Side-chain replacements in a nanobody against a Pseudoalteromonas diguanylate cyclase

The target was a diguanylate cyclase from an unclassified Pseudoalteromonas.

Target sequence: MLMLDVDHFKSVNDRAGHAIGDKVLIAIASTLNNCVRETDSVCRLGGEEFAVILPNIDKDGAEVTAEKIRTAIERTDIPEYTDIYGQVTTSIGIAKAEENETIDTVLTNADKALYLAKESGRNKSVLFIPQDS

Starting nanobody (VHH), numbered sequentially rather than by an antibody scheme: QVQLVESGGGLVQAGGSLRLSCAASGSTFSIYGLGWYRQAPGKQRDFLAVIFGDGYTAYADSVKGRFTISRDNAKNTAYLQMNSLKVEDTAVYYCAARHYGRREYKYWGQGTQVTVSS

Structure prediction before any mutation:
Amino acid sequence: MLMLDVDHFKSVNDRAGHAIGDKVLIAIASTLNNCVRETDSVCRLGGEEFAVILPNIDKDGAEVTAEKIRTAIERTDIPEYTDIYGQVTTSIGIAKAEENETIDTVLTNADKALYLAKESGRNKSVLFIPQDS
Amino acid sequence: QVQLVESGGGLVQAGGSLRLSCAASGSTFSIYGLGWYRQAPGKQRDFLAVIFGDGYTAYADSVKGRFTISRDNAKNTAYLQMNSLKVEDTAVYYCAARHYGRREYKYWGQGTQVTVSS
């Protein structure tokens, strides 16, 4: 599972207004859908947050996919925004479901990894590392 | 509606230790994680460590192995144990809380000064 947040999205809305902010989110959603396969699922969780569900993937494949998505979003030119204000970036948290883990646990783990991506400088992906006890 | 108060800062010699405390009050039931940050003069605020409600911790590479974050859920307090302090650790140290229902918002404390002398 990937959990994504648009970096500095409040600043996007403050600079360009909510109408252009919505166009930014639409462009990001389009880029996400182009980066994944038909068997993958892209979900918007609300605001500037997205989830991507990658069935039958190991953690190495999930990391490669996350970097593909992050790079594709960074390269996306958004009319009325990127020429004026610069590129939009995302931060991505990655979690792999362990045996018998619930969807809620996987979401929570991906959200912790996303938190760390944002605090470590944004515009990066972070894999959740389980901890002993 | 969360208030955070840092304490435990002060002057310490290089190689020494300090323990910082961050006491949370107000609507604390919605706190997702408690974190420590620092800001040296003229620099941006840097992330140091975070502890989540379930006890999961993470550290910035710059302090891993020297700093330890912990929490006392009964007191709504997070602690930062800082060992092997260096002159470059001199900064104002801030506690922050992230709220569940408003992930993009953080509540900040007022900060506590840590000064490491050579």
């Amino acid at each position: 599972m990937l959990m994504l947040d648009v970096d500095h999205f409040k600043s996007v809305n403050d600079r360009a207004g909510h109408a252009i902010g919505d166009k930014v989110l639409i462009a990001i959603a389009s880029t996400l859908n182009n980066c994944v396969r038909e068997t993958d699922s892209v979900c918007r969780l609300g605001g500037e947050e997205f989830a991507v569900i990658l069935p039958n993937i190991d953690k190495d494949g999930a990391e490669v996919t996350a970097e593909k998505i992050r790079t594709a979003i960074e390269r996306t030119d958004i009319p009325e925004y990127t020429d004026i204000y610069g590129q939009v970036t995302t931060s991505i948290g990655i979690a792999k479901a362990e045996e018998n883990e619930t969807i809620d646990t996987v979401l929570t783990n991906a959200d912790k990894a996303l938190y760390l991506a944002k605090e470590s400088g944004r515009n990066k992906s972070v894999l959740f590392i389980p901890q002993d006890s | 509606q969360v208030q955070l108060v840092e304490s435990g800062g002060g002057l310490v010699q290089a190689g020494g230790s300090l323990r910082l405390s961050c006491a949370a009050s107000g609507s604390t039931f919605s706190i997702y994680g408690l974190g420590w940050y620092r800001q040296a003069p003229g620099k941006q605020r840097d992330f140091l460590a975070v502890i989540f409600g379930d006890g999961y911790t993470a550290y910035a590479d710059s302090v891993k192995g020297r700093f330890t974050i912990s929490r006392d859920n009964a007191k709504n307090t997070a602690y930062l144990q800082m060992n092997s302090l260096k002159v470059e650790d001199t900064a104002v140290y801030y506690c922050a809380a992230r709220h569940y229902g408003r992930r993009e918002y953080k509540y900040w404390g007022q900060g506590t000064q840590v000064t490491v002398s050579s």

All structures and binding changes here came from a model's assessment of each variant's interface, not from measurements.

The first design combined D54->E and G55->K in CDR2, and the predicted effect on binding was strongly negative. In the starting nanobody, D54 formed a salt bridge with target K112, while G55 only grazed target Q131. The variant could not be placed reliably on the target, so its contacts were unknown. Glutamate keeps the negative charge but holds it farther out, and the new lysine may have competed for it or repelled target K112. Losing a flexible glycine could also have strained the loop. The starting sequence remained the working design.

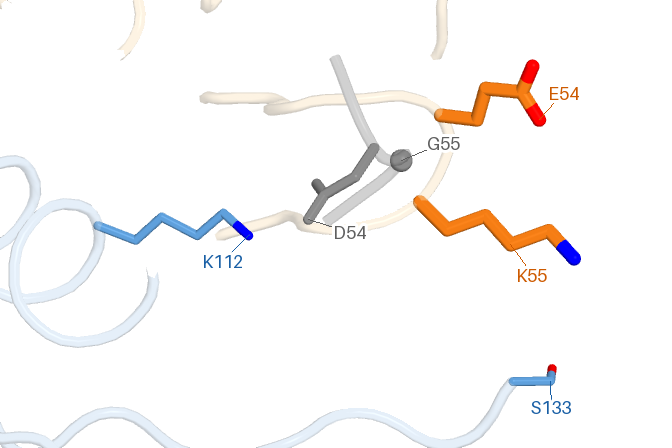
G55->K and D54->E laid onto the earlier pose near target K112 and S133, with old side chains in gray, new ones in orange and target residues in blue. In every panel, a dashed line is a polar contact in that particular model; the text follows the consensus of the predictions, so the two can differ.

Next came A58->I in CDR2 and R103->K in CDR3, which left predicted binding about the same. A58 rested against target L116, and the larger isoleucine reached target Y115 as well, as did binder F47. R103 had no steady partner, whereas the lysine lay against target E49 and formed a salt bridge to it. Meanwhile, binder K106 lost its salt bridge to target E119, which may have offset the gains. Neither replacement was kept.

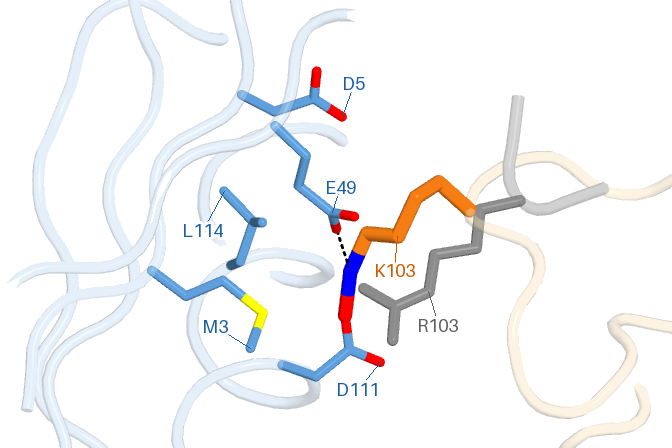
R103->K with target M3, D5, E49, D111 and L114.

For E104->N with K106->H, both in CDR3, the predicted effect was neutral. Binder E104 had sat near the like charge of target E48, and asparagine exchanged that repulsion for hydrogen bonds to target E48 and K118. Histidine at 106, however, gave up the salt bridge to target E119 and only brushed that residue and target Y115. The changes may have cancelled, or neither may have mattered much. The working design stayed as it was.

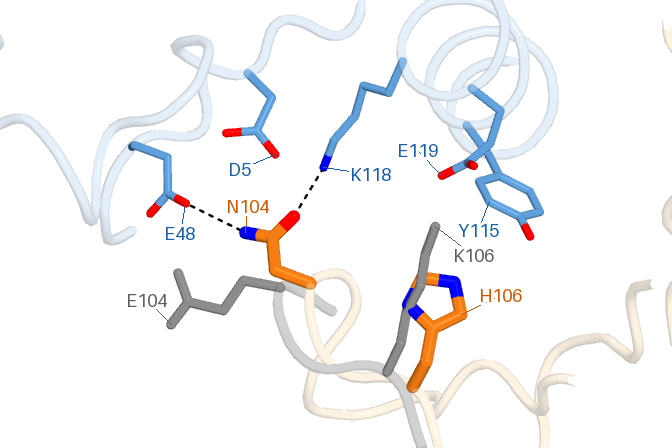
E104->N and K106->H with target E48, Y115, K118 and E119.

Replacing G33->L in CDR1 and E104->H in CDR3 was predicted to improve binding. G33 had made no steady contact, but leucine packed against target Y115, an aromatic ring that binder V50 and F52 also touched. Histidine removed the negative charge beside target E48, and it both lay against and hydrogen bonded to target E49. More nonpolar surface around a tyrosine and less repulsion at an acidic loop were both plausible reasons, though their shares could not be separated. This became the working design.

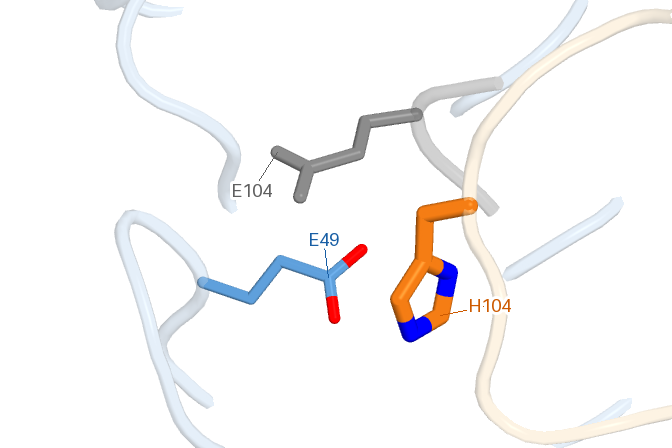
E104->H beside target E49, with the old binder laid onto the new pose.

The following design added L34->T in CDR1 and A58->G in CDR2, with a positive predicted effect. The contacts did not explain it. Binder position 34 had no steady contact with the target before or after, and glycine at 58 kept only a glancing touch on target L116, where alanine had packed. A subtle change in how the loops sat was possible, but that was only a guess. Both replacements were carried forward.

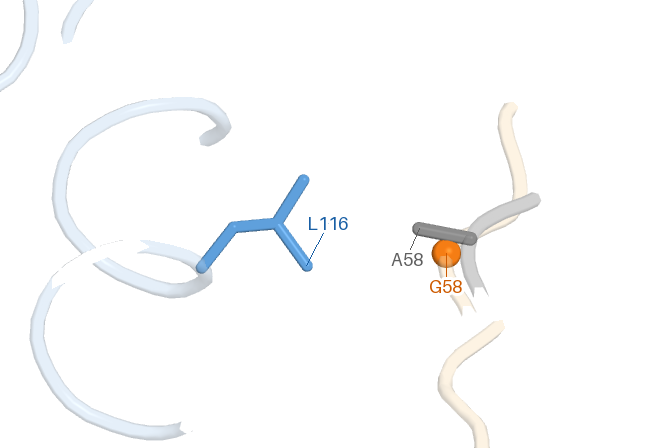
A58->G beside target L116.

Y32->H in CDR1, together with D54->I and Y56->V in CDR2, was predicted to impair binding severely. In the working design, Y32 lay against target D111 and hydrogen bonded to it, and D54 paired with target K112. Binder Y56 packed against target K112, F128 and Q131 while hydrogen bonding to the backbone of target I129. No trustworthy arrangement of the new complex emerged. Isoleucine cannot form a salt bridge and valine has neither the reach nor the hydroxyl of tyrosine, so several supports probably went at once. The replacements were dropped.

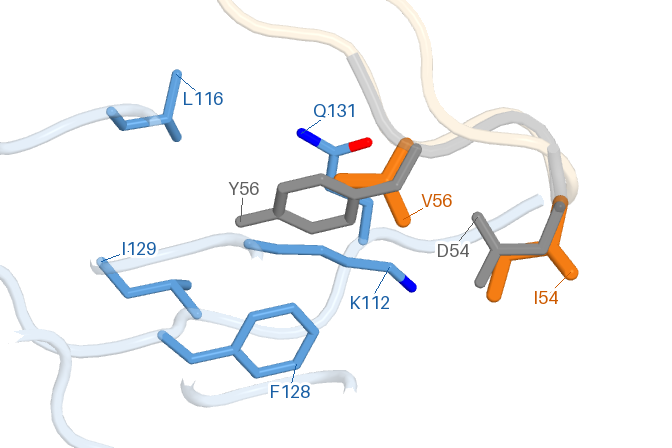
Y56->V and D54->I laid onto the earlier pose, with target K112, L116, F128, I129 and Q131.

With G55->R in CDR2 and R98->G in CDR3, the predicted effect was negative. Arginine at 55 merely skimmed target Q131, as glycine had. R98 had been close to the like charge of target K118, so removing it might have looked helpful, but the glycine made no steady contact. Elsewhere, binder Y32 lost its hydrogen bond to target D111, and binder Y37 stopped packing against target E119. Perhaps R98 had helped hold the binding face in shape, although the lost glycine at 55 could also have been responsible. The working design was retained.

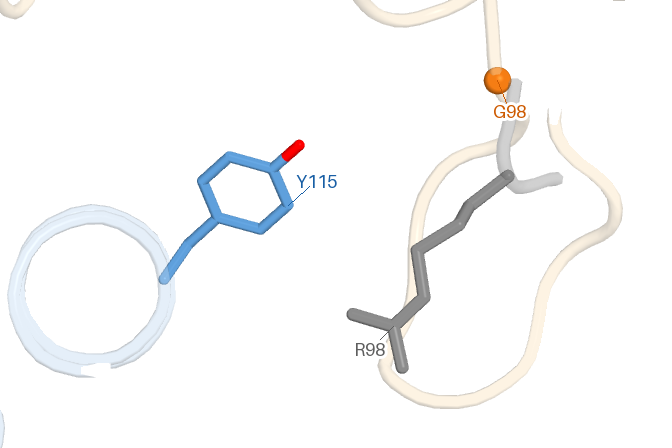
R98->G beside target Y115.

Two CDR2 replacements, V50->T and T57->R, made no appreciable difference to predicted binding. Threonine is close to valine in size and branching, and it packed against target Y115 just as valine had. Binder position 57 hydrogen bonded to target Q131 through the backbone, which probably explained why a very different side chain could preserve the interaction. Neither was adopted.

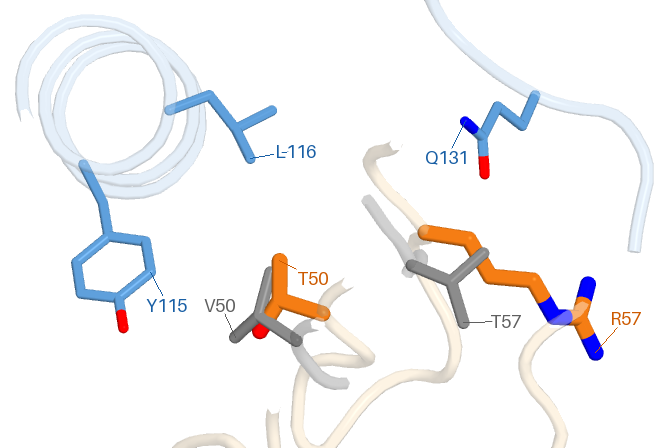
V50->T and T57->R with target Y115, L116 and Q131.

The design carrying Y32->V in CDR1 and D54->S in CDR2 was predicted to impair binding. Valine lost both the hydrogen bond and the packing that tyrosine had provided at target D111. Serine still reached target K112, but with a hydrogen bond from a neutral group in place of a salt bridge. Either loss along this charged stretch of helix could have accounted for the result, and the working design kept Y32 and D54.

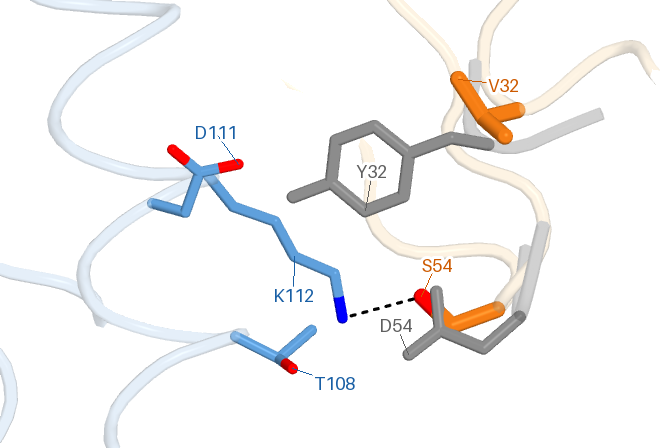
Y32->V and D54->S with target T108, D111 and K112.

F52->I, D54->T and Y56->F were then made together in CDR2, and the predicted effect was large and negative. F52 had lain against target K112 and Y115, while D54 and Y56 also converged on that lysine. The variant had no dependable placement from which to read new contacts. Chemically, it lost a flat ring at 52, the charge at 54 and the hydroxyl at 56, the likely donor to the backbone of target I129. Keeping an aromatic ring at 56 was not enough in this combination, which was discarded.

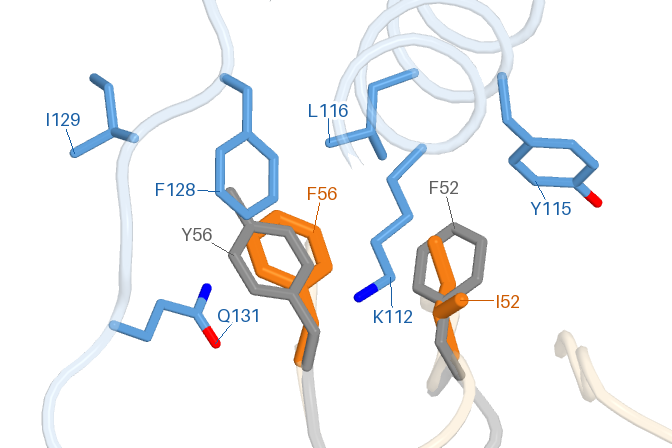
Y56->F and F52->I laid onto the earlier pose, with target K112, Y115, F128, I129 and Q131.

Pairing V50->P with F52->Y, also in CDR2, was predicted to impair binding greatly. Both original residues packed against target Y115, with F52 covering target K112 too, and the model could not settle on how the variant would dock. Proline removes a backbone hydrogen bond donor and may have distorted the strand leading into the loop. Alternatively, the extra hydroxyl at 52 may not have fitted against the helix. The working design was unchanged.

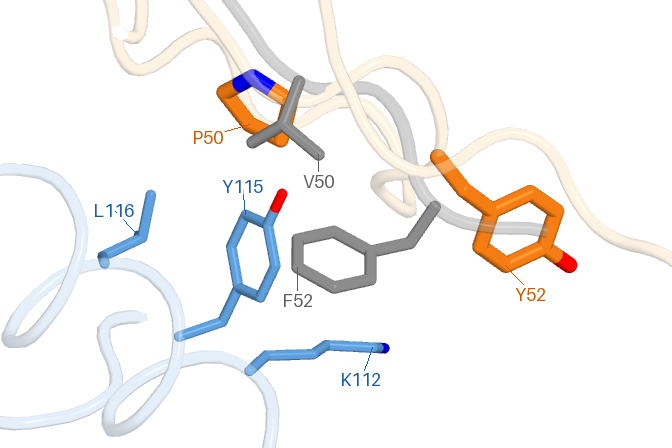
F52->Y and V50->P laid onto the earlier pose, with target K112, Y115 and L116.

One design altered every CDR, with F29->S, G53->S and R102->E, and its predicted effect was positive. None of these binder positions touched the target steadily, before or after. The new contacts appeared farther along CDR3, where R103 packed against target E49 and H104 gained a hydrogen bond to target E48. An indirect effect on loop position seemed likely, perhaps from the charge reversal at 102, but no single replacement could be credited. All three entered the working design.

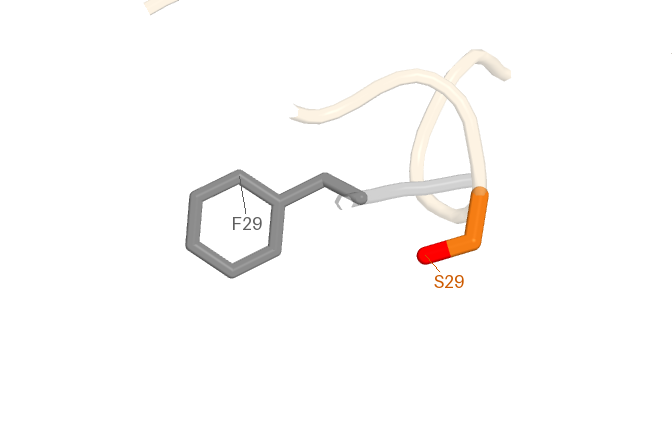
F29->S with the old binder laid onto the new pose and no target residue near enough to draw.

Predicted binding was essentially unchanged by H99->Y and K106->S in CDR3. Neither residue at binder position 99 engaged the target steadily. K106 had packed against target Y115 and formed a salt bridge with target E119, and serine did neither. That suggested the lysine was dispensable, possibly because an exposed salt bridge gains little over contact with water. These replacements were not taken forward.

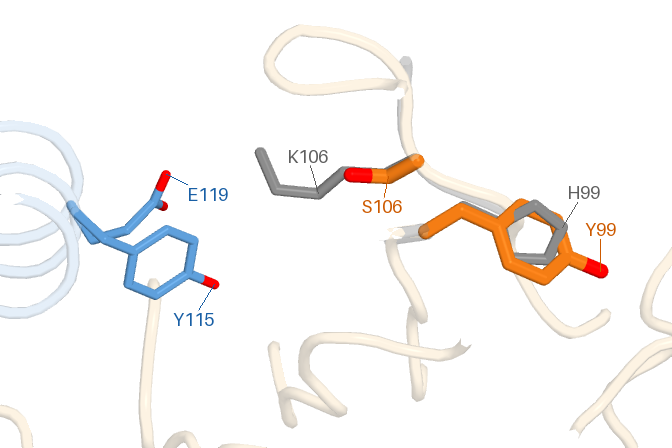
K106->S and H99->Y with target Y115 and E119.

For F52->P in CDR2 with R103->I in CDR3, the predicted effect was sharply negative. By this stage R103 lay against target E49 and formed salt bridges with target E49 and D111, which isoleucine could not supply. Proline removed the ring that covered target K112 and Y115 and may also have bent the backbone. The variant's position on the target was too uncertain to show which loss mattered more, and it was set aside.

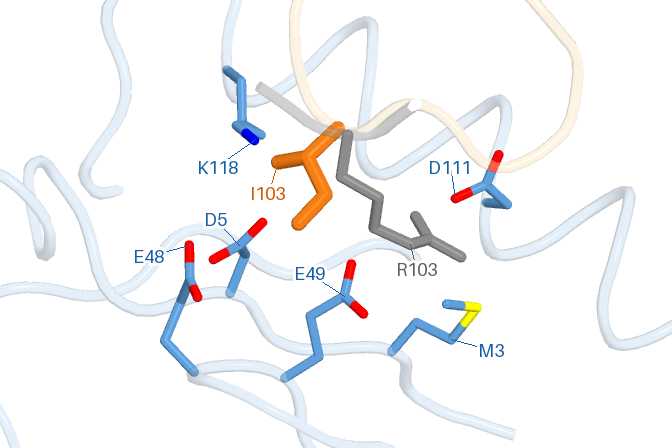
R103->I laid onto the earlier pose, with target residues including M3, E48, E49 and D111.

G101->S and Y105->K, both in CDR3, had a neutral predicted effect. Neither position made a steady target contact in either form. Binder H104 lost its hydrogen bond to target E48, which suggested that this bond contributed little. The working design was left as it stood.

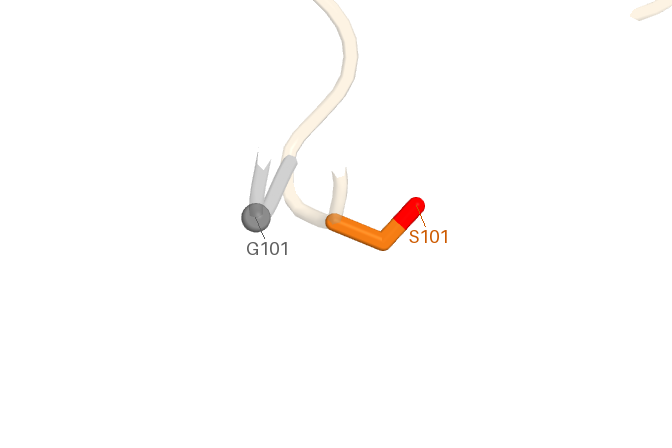
G101->S, with no target residue near enough to draw.

The best design overall therefore carried F29->S, G33->L, L34->T, G53->S, A58->G, R102->E and E104->H. It was predicted to bind far better than the starting nanobody, and its interface was modelled with confidence.

Final sequence: QVQLVESGGGLVQAGGSLRLSCAASGSTSSIYLTGWYRQAPGKQRDFLAVIFSDGYTGYADSVKGRFTISRDNAKNTAYLQMNSLKVEDTAVYYCAARHYGERHYKYWGQGTQVTVSS

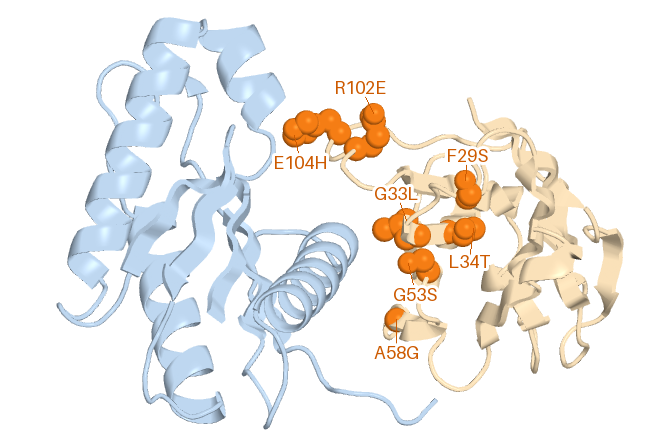
The whole final complex, with the target in pale blue, the binder in pale orange and side chains that differ from the start as orange spheres.

Taken together, the predictions favored a binder that covered the target helix running from D111 to E119. Target Y115 was surrounded by binder L33, V50, F52, R98 and K106, with framework Y37 hydrogen bonding to target Y115 and E119 and framework F47 lying against target L116 and E119. Mostly nonpolar packing suited this patch, although threonine at 50 and serine at 106 were tolerated. Around target K112, the favored binder residues were phenylalanine at 52, aspartate at 54 and tyrosine at 56, with another tyrosine at 32 reaching target D111. Every design that changed any of these four was predicted to bind worse, though none was changed alone.

Near target E48 and E49, the predictions favored a positive side chain at binder position 103 and histidine over glutamate at 104, the latter seen only alongside L33. Position 57 accepted a very different side chain, and 99, 101 and 105 also tolerated change. The things to avoid, each judged from combined replacements, were proline at 50 or 52, a long positive residue at 55, glycine at 98, a hydrophobic residue at 103, and above all disruption of the aromatic and acidic CDR2 cluster around target K112.